The starting design is a 64-residue minibinder that sits strand to strand against the copper chaperone PCu(A)C from Luteimonas. All structures and binding outcomes here are predictions, with no experiment behind them.

Target sequence: MRRLLLCSALSLGILPAFAADRWEVQATLRHDGAVFANPSLVVRNGAPAVVEVSGEAGFRLELTVTDAPDGAVRVATQLQSVHGDAAPVLVTMPGDTAEVRIGALGMDLVVTPAMDRG

Starting design: MKYTLKLSAEGQEIVREELSMKREGNTLTVSARAEFEDGEILPLKLTMPVKDGDDITVTVSLSQ

Predicted complex (target, then binder):
């Protein structure tokens, strides 16, 4: 009985094109338009990840990706750098570029499902 | 000039890791893959500009 409905749904609506337990995050960090870092990492849905670079040009980026309504993703970030600090929250569709500017700091993010490999 | 890469995880053990750093001109590329005890692999890549004389440590911390 329930399986017959699943068979009908098999034609399409169950494909998890944007349903993921892992996300690939590609980030571009800018100061006055100049890129100072491009971190890219795979993270678990809902789990914080931190990339920290020490030294004179160092930065600390923490991010967490979670599901958002309508197939979007929410990326909560905390950035500390010699160029300033910011903690934007971005909501974007998987595959789209999200951009934010906070003073001289810029951040671009692309989030895609991480399937098969990271 | 010195480059160091560290991986750490909270709540899980890393059972295998591959780490590399290379410089091409004024660009540093850091690549890592960490395999955790549950079989999950979390790759990372970082690209950033660098200058002669820079000392850089990259630390990646993963929760859960």
């Amino acid at each position: 009985m329930r399986r017959l409905l699943l068979c009908s749904a098999l034609s399409l609506g169950i494909l998890p094109a944007f349903a993921a337990d892992r996300w690939e995050v590609q980030a571009t960090l800018r100061h006055d338009g100049a890129v100072f870092a491009n971190p890219s990492l795979v993270v678990r849905n809902g789990a914080p990840a931190v990339v920290e670079v020490s030294g004179e040009a160092g930065f600390r980026l923490e991010l967490t990706v979670t599901d958002a309504p309508d197939g979007a993703v929410r990326v909560a970030t905390q950035l500390q750098s010699v160029h300033g600090d910011a903690a934007p929250v971005l909501v974007t569709m998987p595959g789209d570029t999200a951009e934010v500017r906070i003073g001289a700091l810029g951040m671009d993010l692309v989030v895609t499902p991480a399937m098969d490999r990271g | 000039m010195k480059y160091t890469l560290k991986l750490s995880a909270e709540g899980q053990e890393i059972v295998r890791e591959e780490l590399s750093m290379k410089r091409e001109g004024n660009t540093l590329t850091v690549s890592a893959r960490a395999e955790f005890e549950d079989g999950e692999i979390l790759p990372l890549k970082l690209t950033m500009p660098v200058k002669d004389g820079d000392d850089i440590t990259v630390t990646v911390s993963l929760s859960q």

Binder strand 4 pairs with the target through backbone hydrogen bonds from P43, K45 and T47 to target V42, S40 and N38. On strand 5, T57, T59, S61 and S63 do the same with target S54, E52, V50 and P48. The alternating side chains make hydrophobic contacts: binder L44, L46, M48 and V58 meet target L41, P39, A37 and V53. At one end, binder D38 and E40 form salt bridges with target R44. Each mutant is built on, and compared with, the best design so far, called the incumbent.

Flagging E40Q: predicted binding is probably indistinguishable from the incumbent's. Glutamine at this strand 4 position still rests against target R22 but loses the salt bridge to R44. Elsewhere, binder K51 gains a salt bridge with target E56, which may compensate. The edit is not kept.

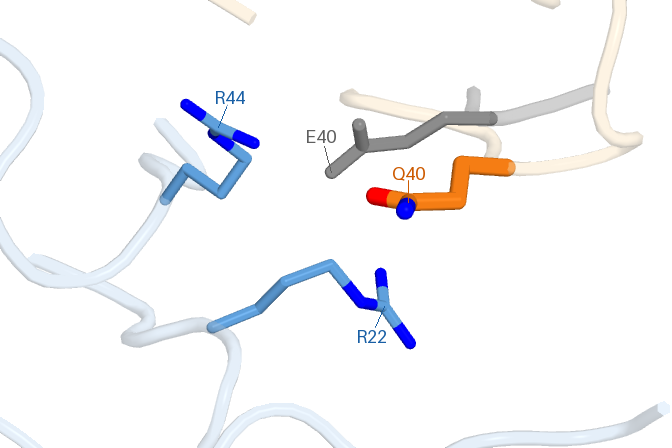
E40Q near target R22 and R44, with the old side chain gray, the new one orange and target residues blue. The close-ups each come from a single predicted structure, whose polar contacts are dashed; the text follows the consensus of the predictions, so the two can differ.

In the L44E mutant, the predicted interaction with the target is weakened. Binder L44 on strand 4 lies against target L41, whereas the glutamate version cannot be placed reliably. A likely reason is the cost of pulling a carboxylate out of water into a hydrophobic seam. The incumbent stays.

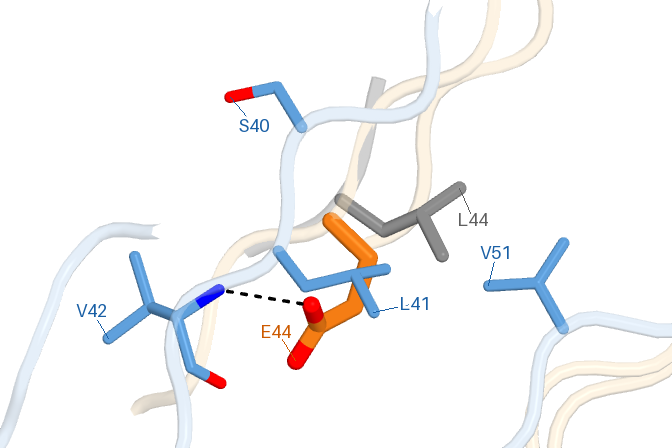
L44E beside target S40, L41, V42 and V51.

The T29H+P43L mutant is a keeper, predicted to bind the target better. Position 29 on binder strand 3 has no consistent target contact before or after. On strand 4, L43 retains proline's backbone hydrogen bond and packing with target V42, while binder L42 newly reaches target V43 and binder L44 reaches target V51. Proline lacks a backbone NH and fits poorly in a strand, so its removal may let the pairing settle more closely, though neither edit is tested alone. Both carry forward.

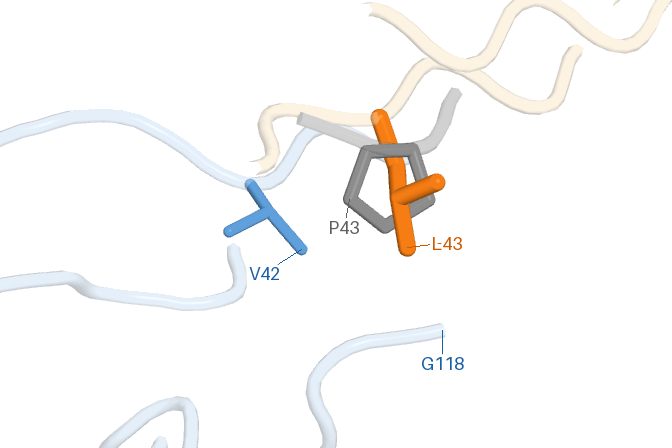
P43L with target V42 and G118.

Following L44F+M48L, the modelled complex is about equally stable. On strand 4, F44 touches target L41 and V51 just as leucine does. L48 only grazes target F36 and V53, where methionine rests against A37 and V53, and binder P49 loses its contact with target F36. The edits could each be neutral or could offset one another. The pair is set aside.

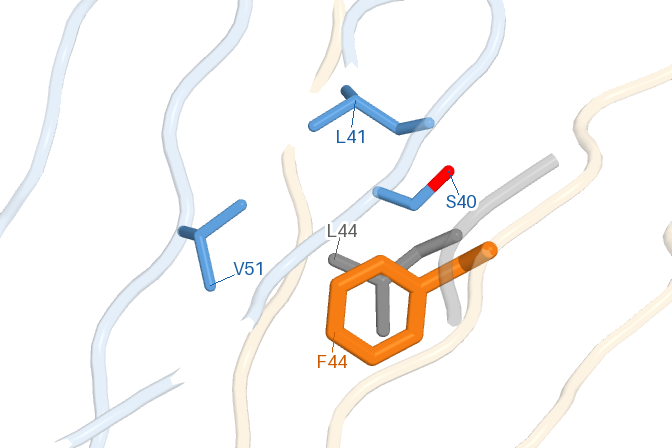
L44F beside target S40, L41 and V51.

In terms of predicted binding, T59S presumably leaves the binder on par with the incumbent. This strand 5 residue holds target E52 through its backbone, which serine does equally well. A close approach between the like charges of binder D54 and target E56 disappears without evident benefit. Threonine stays.

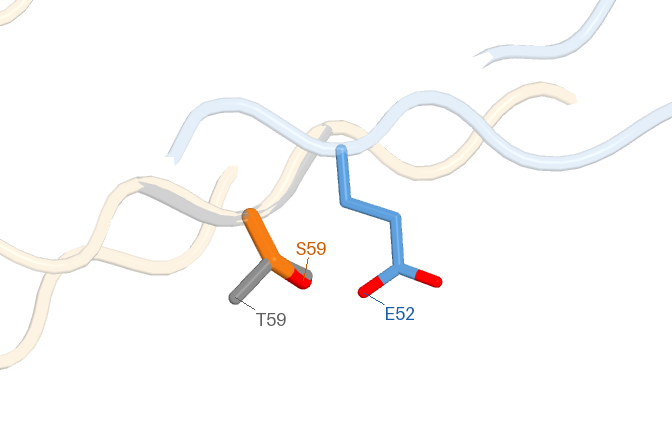
T59S opposite target E52.

Flagging E40R: predicted binding is probably far looser than the incumbent's. In the incumbent, binder E40 forms salt bridges with target R22 and R44; with arginine there, no dependable binding arrangement emerges. Since neutral glutamine is tolerated in the starting design, repulsion from the target arginines is a likelier cause than lost attraction alone. The edit is discarded.

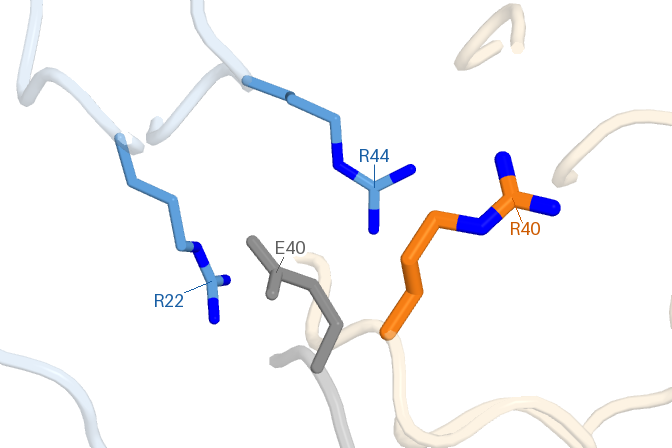
E40R near target R22 and R44.

In the L44F mutant, the computed interaction with the target is strengthened. Leucine touches target L41 and V51, while phenylalanine keeps only V51, and binder E40 loses its packing against target R22. These contacts do not explain the gain, though the broad aromatic ring may fill the seam better. The result also suggests that M48L cancels this benefit in the earlier pair. L44F joins the incumbent.

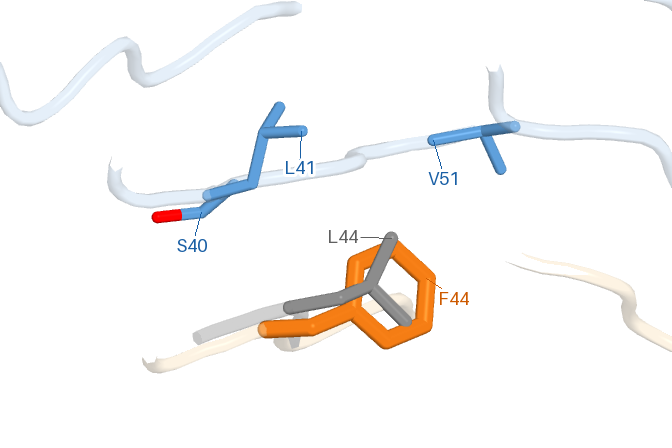
L44F with target S40, L41 and V51.

The L19T mutant is a keeper, expected to bind the target better. Position 19 lies on binder strand 2, and neither leucine nor threonine makes lasting contact with the target. Threonine favors strands, so an indirect effect on the binder's fold is possible, but the contacts offer no explanation. This becomes the incumbent.

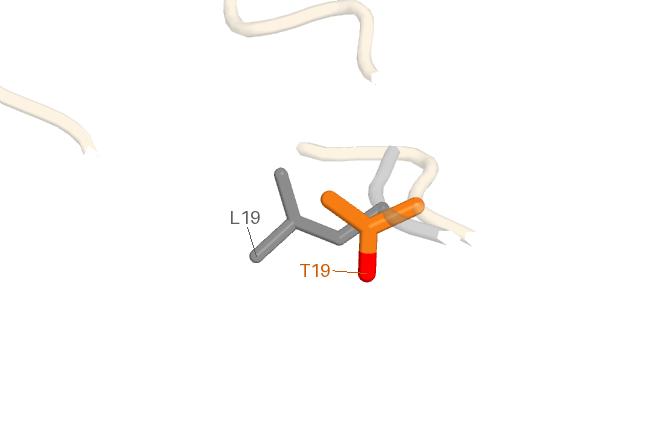
L19T, with no target residue near enough to draw.

Following M48V, the modelled complex is less stable. Binder M48 spans target A37 and V53, while the shorter, branched valine reaches only A37. A new contact between binder L46 and target F59 does not make up the difference. Together with the marginal contacts of leucine at this position, this suggests that the site needs methionine's long, flexible reach. M48 stays.

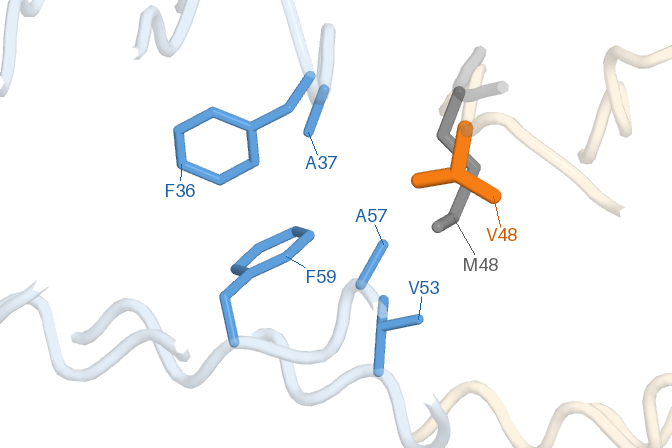
M48V among target F36, A37, V53, A57 and F59.

In terms of predicted binding, F44L presumably makes the binder inferior to the incumbent. Either side chain touches target V51, and binder L46 again picks up target F59, so no lost contact accounts for the decline. The reversal does support a preference for the larger ring, now with T19 present. F44 is retained.

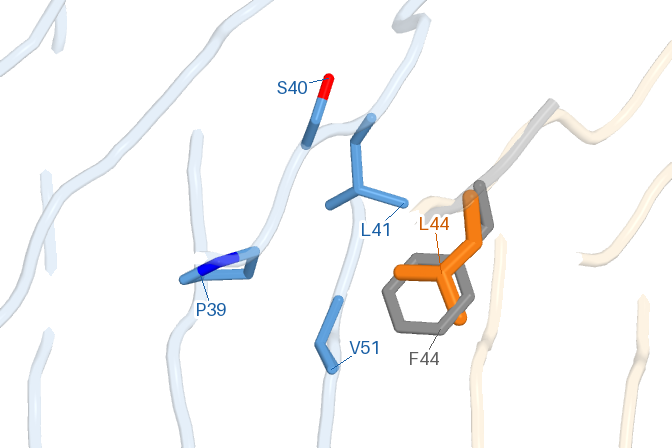
F44L beside target P39, S40, L41 and V51.

Flagging E37D+T59S: computed binding is probably no different from the incumbent's. Binder position 37 is in a loop, where neither acid engages the target consistently, and S59 preserves the backbone hydrogen bond to target E52. Neither edit carries forward.

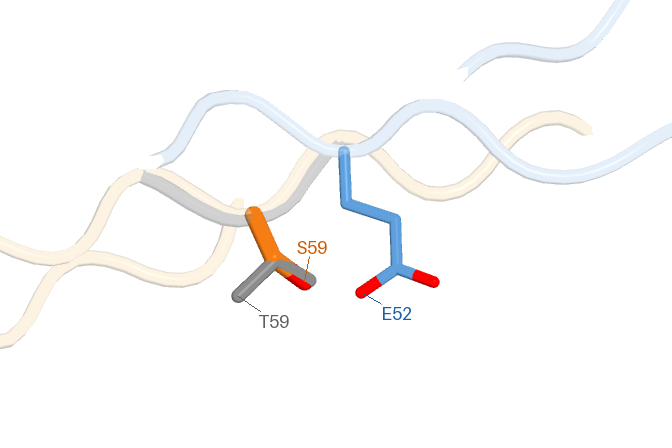
T59S next to target E52.

In the T59S mutant, now made alone on the updated incumbent, the predicted interaction is preserved. The main-chain bond to target E52 is again intact, so threonine's extra methyl group appears to contribute little. The incumbent is unchanged.

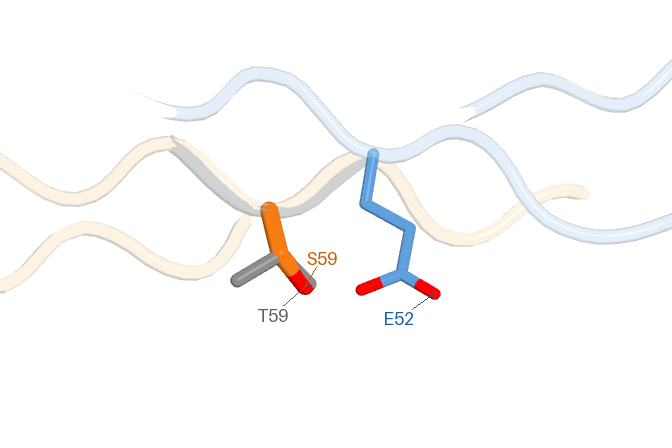
T59S and target E52.

The L43I mutant brings no gain and no loss in predicted binding. Isoleucine keeps both the backbone hydrogen bond and the packing with target V42. This strand 4 position seems indifferent to where the hydrophobic side chain branches, and leucine stays.

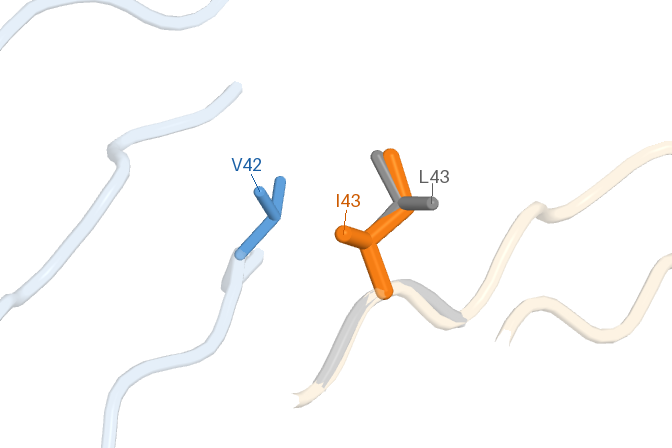
L43I against target V42.

Following F44V+L46Q, the modelled complex is far less stable. In the incumbent, binder F44 rests on target V51 and binder L46 on target P39; the mutant has no trustworthy placement on the target. Shrinking one side chain and making the other polar plausibly breaks up the hydrophobic middle of strand 4, but the damage cannot be divided between the edits. Both are discarded.

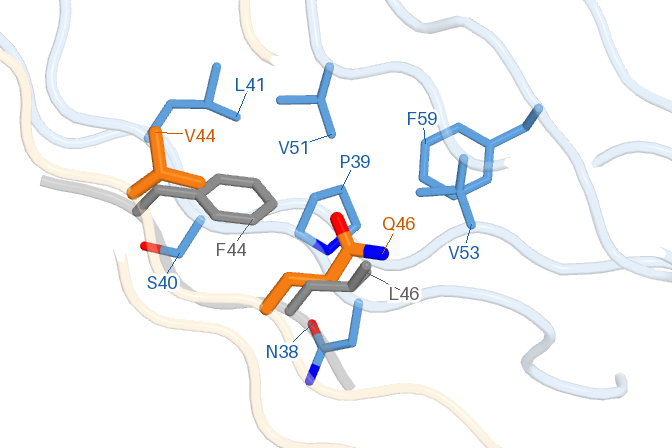
F44V+L46Q among target N38, P39, S40, L41, V51, V53 and F59.

In terms of expected binding, E17A+L43N presumably puts the binder below the incumbent. Position 17 on binder strand 2 has no persistent target contact in either form. N43 keeps the backbone bond and packing with target V42, while binder F44 gains contact with target L41 and binder T47 adds a hydrogen bond to target N38. The contacts therefore do not explain the loss. A polar amide may suit the target's valine less well than leucine or isoleucine, though E17A could also be responsible. Neither edit is kept.

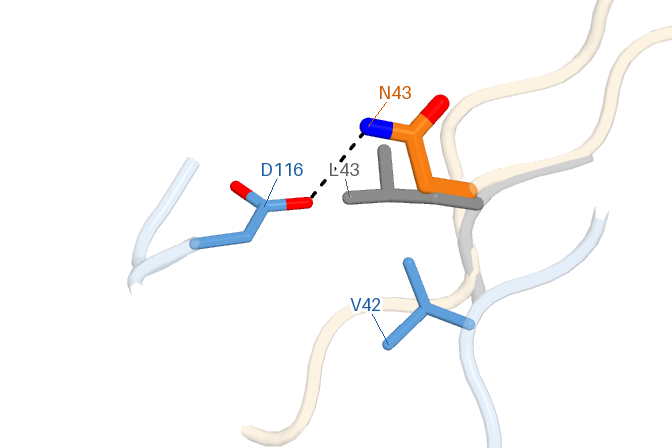
L43N with target V42 and D116.

Flagging D38N: predicted binding is probably indistinguishable from the incumbent's. This binder loop residue pairs with target R44 in the starting design, but by now has no regular target contact, and asparagine makes none either. There seems to be little for the charge to lose, and D38 stays.

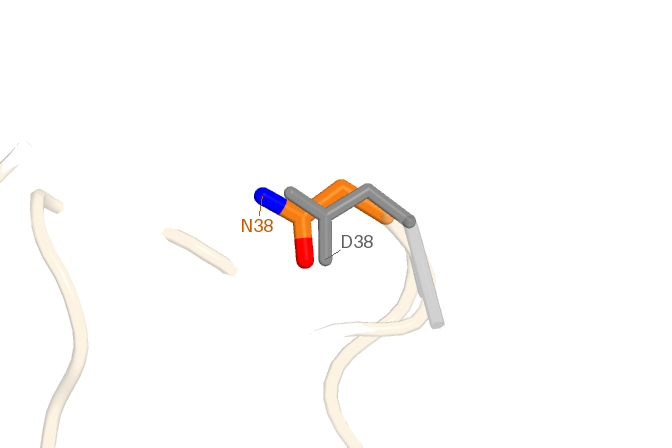
D38N, with no target residue close enough to show.

The best design overall is L19T+T29H+P43L+L44F. It is predicted to bind far better than the starting design, and its interface is modelled with confidence.

Final design: MKYTLKLSAEGQEIVREETSMKREGNTLHVSARAEFEDGEILLFKLTMPVKDGDDITVTVSLSQ

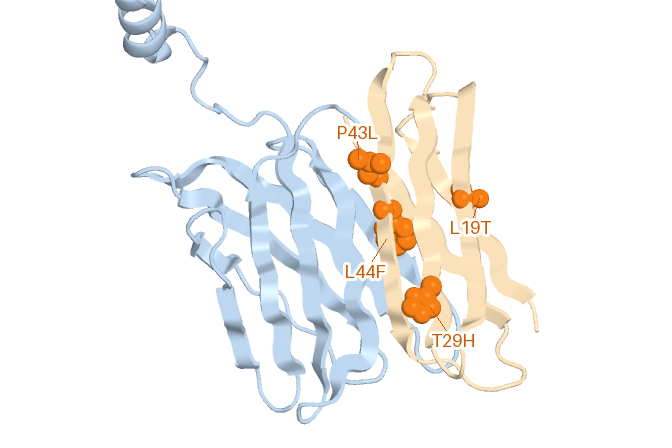
The final complex, with the target pale blue, the binder pale orange and side chains that differ from the start as orange spheres.

The predictions favor a binder that pairs its backbone with the target along two strands: binder positions 43, 45 and 47 with target V42, S40 and N38, and positions 57, 59, 61 and 63 with target S54, E52, V50 and P48. Threonine and serine serve equally at 59. On strand 4, they favor leucine or isoleucine at 43 against target V42, phenylalanine at 44 against V51, and methionine at 48 reaching A37 and V53. Binder L46, P49 and V58 complete the hydrophobic contact at target P39, F36 and V53, though none is edited alone. Away from the interface, threonine is preferred to leucine at binder position 19. The predictions disfavor a positive charge at binder position 40 near target R22 and R44, an acid or a smaller side chain at 44, and a short, branched one at 48. On the weaker evidence of paired edits, they also disfavor polar amides at 43 and 46.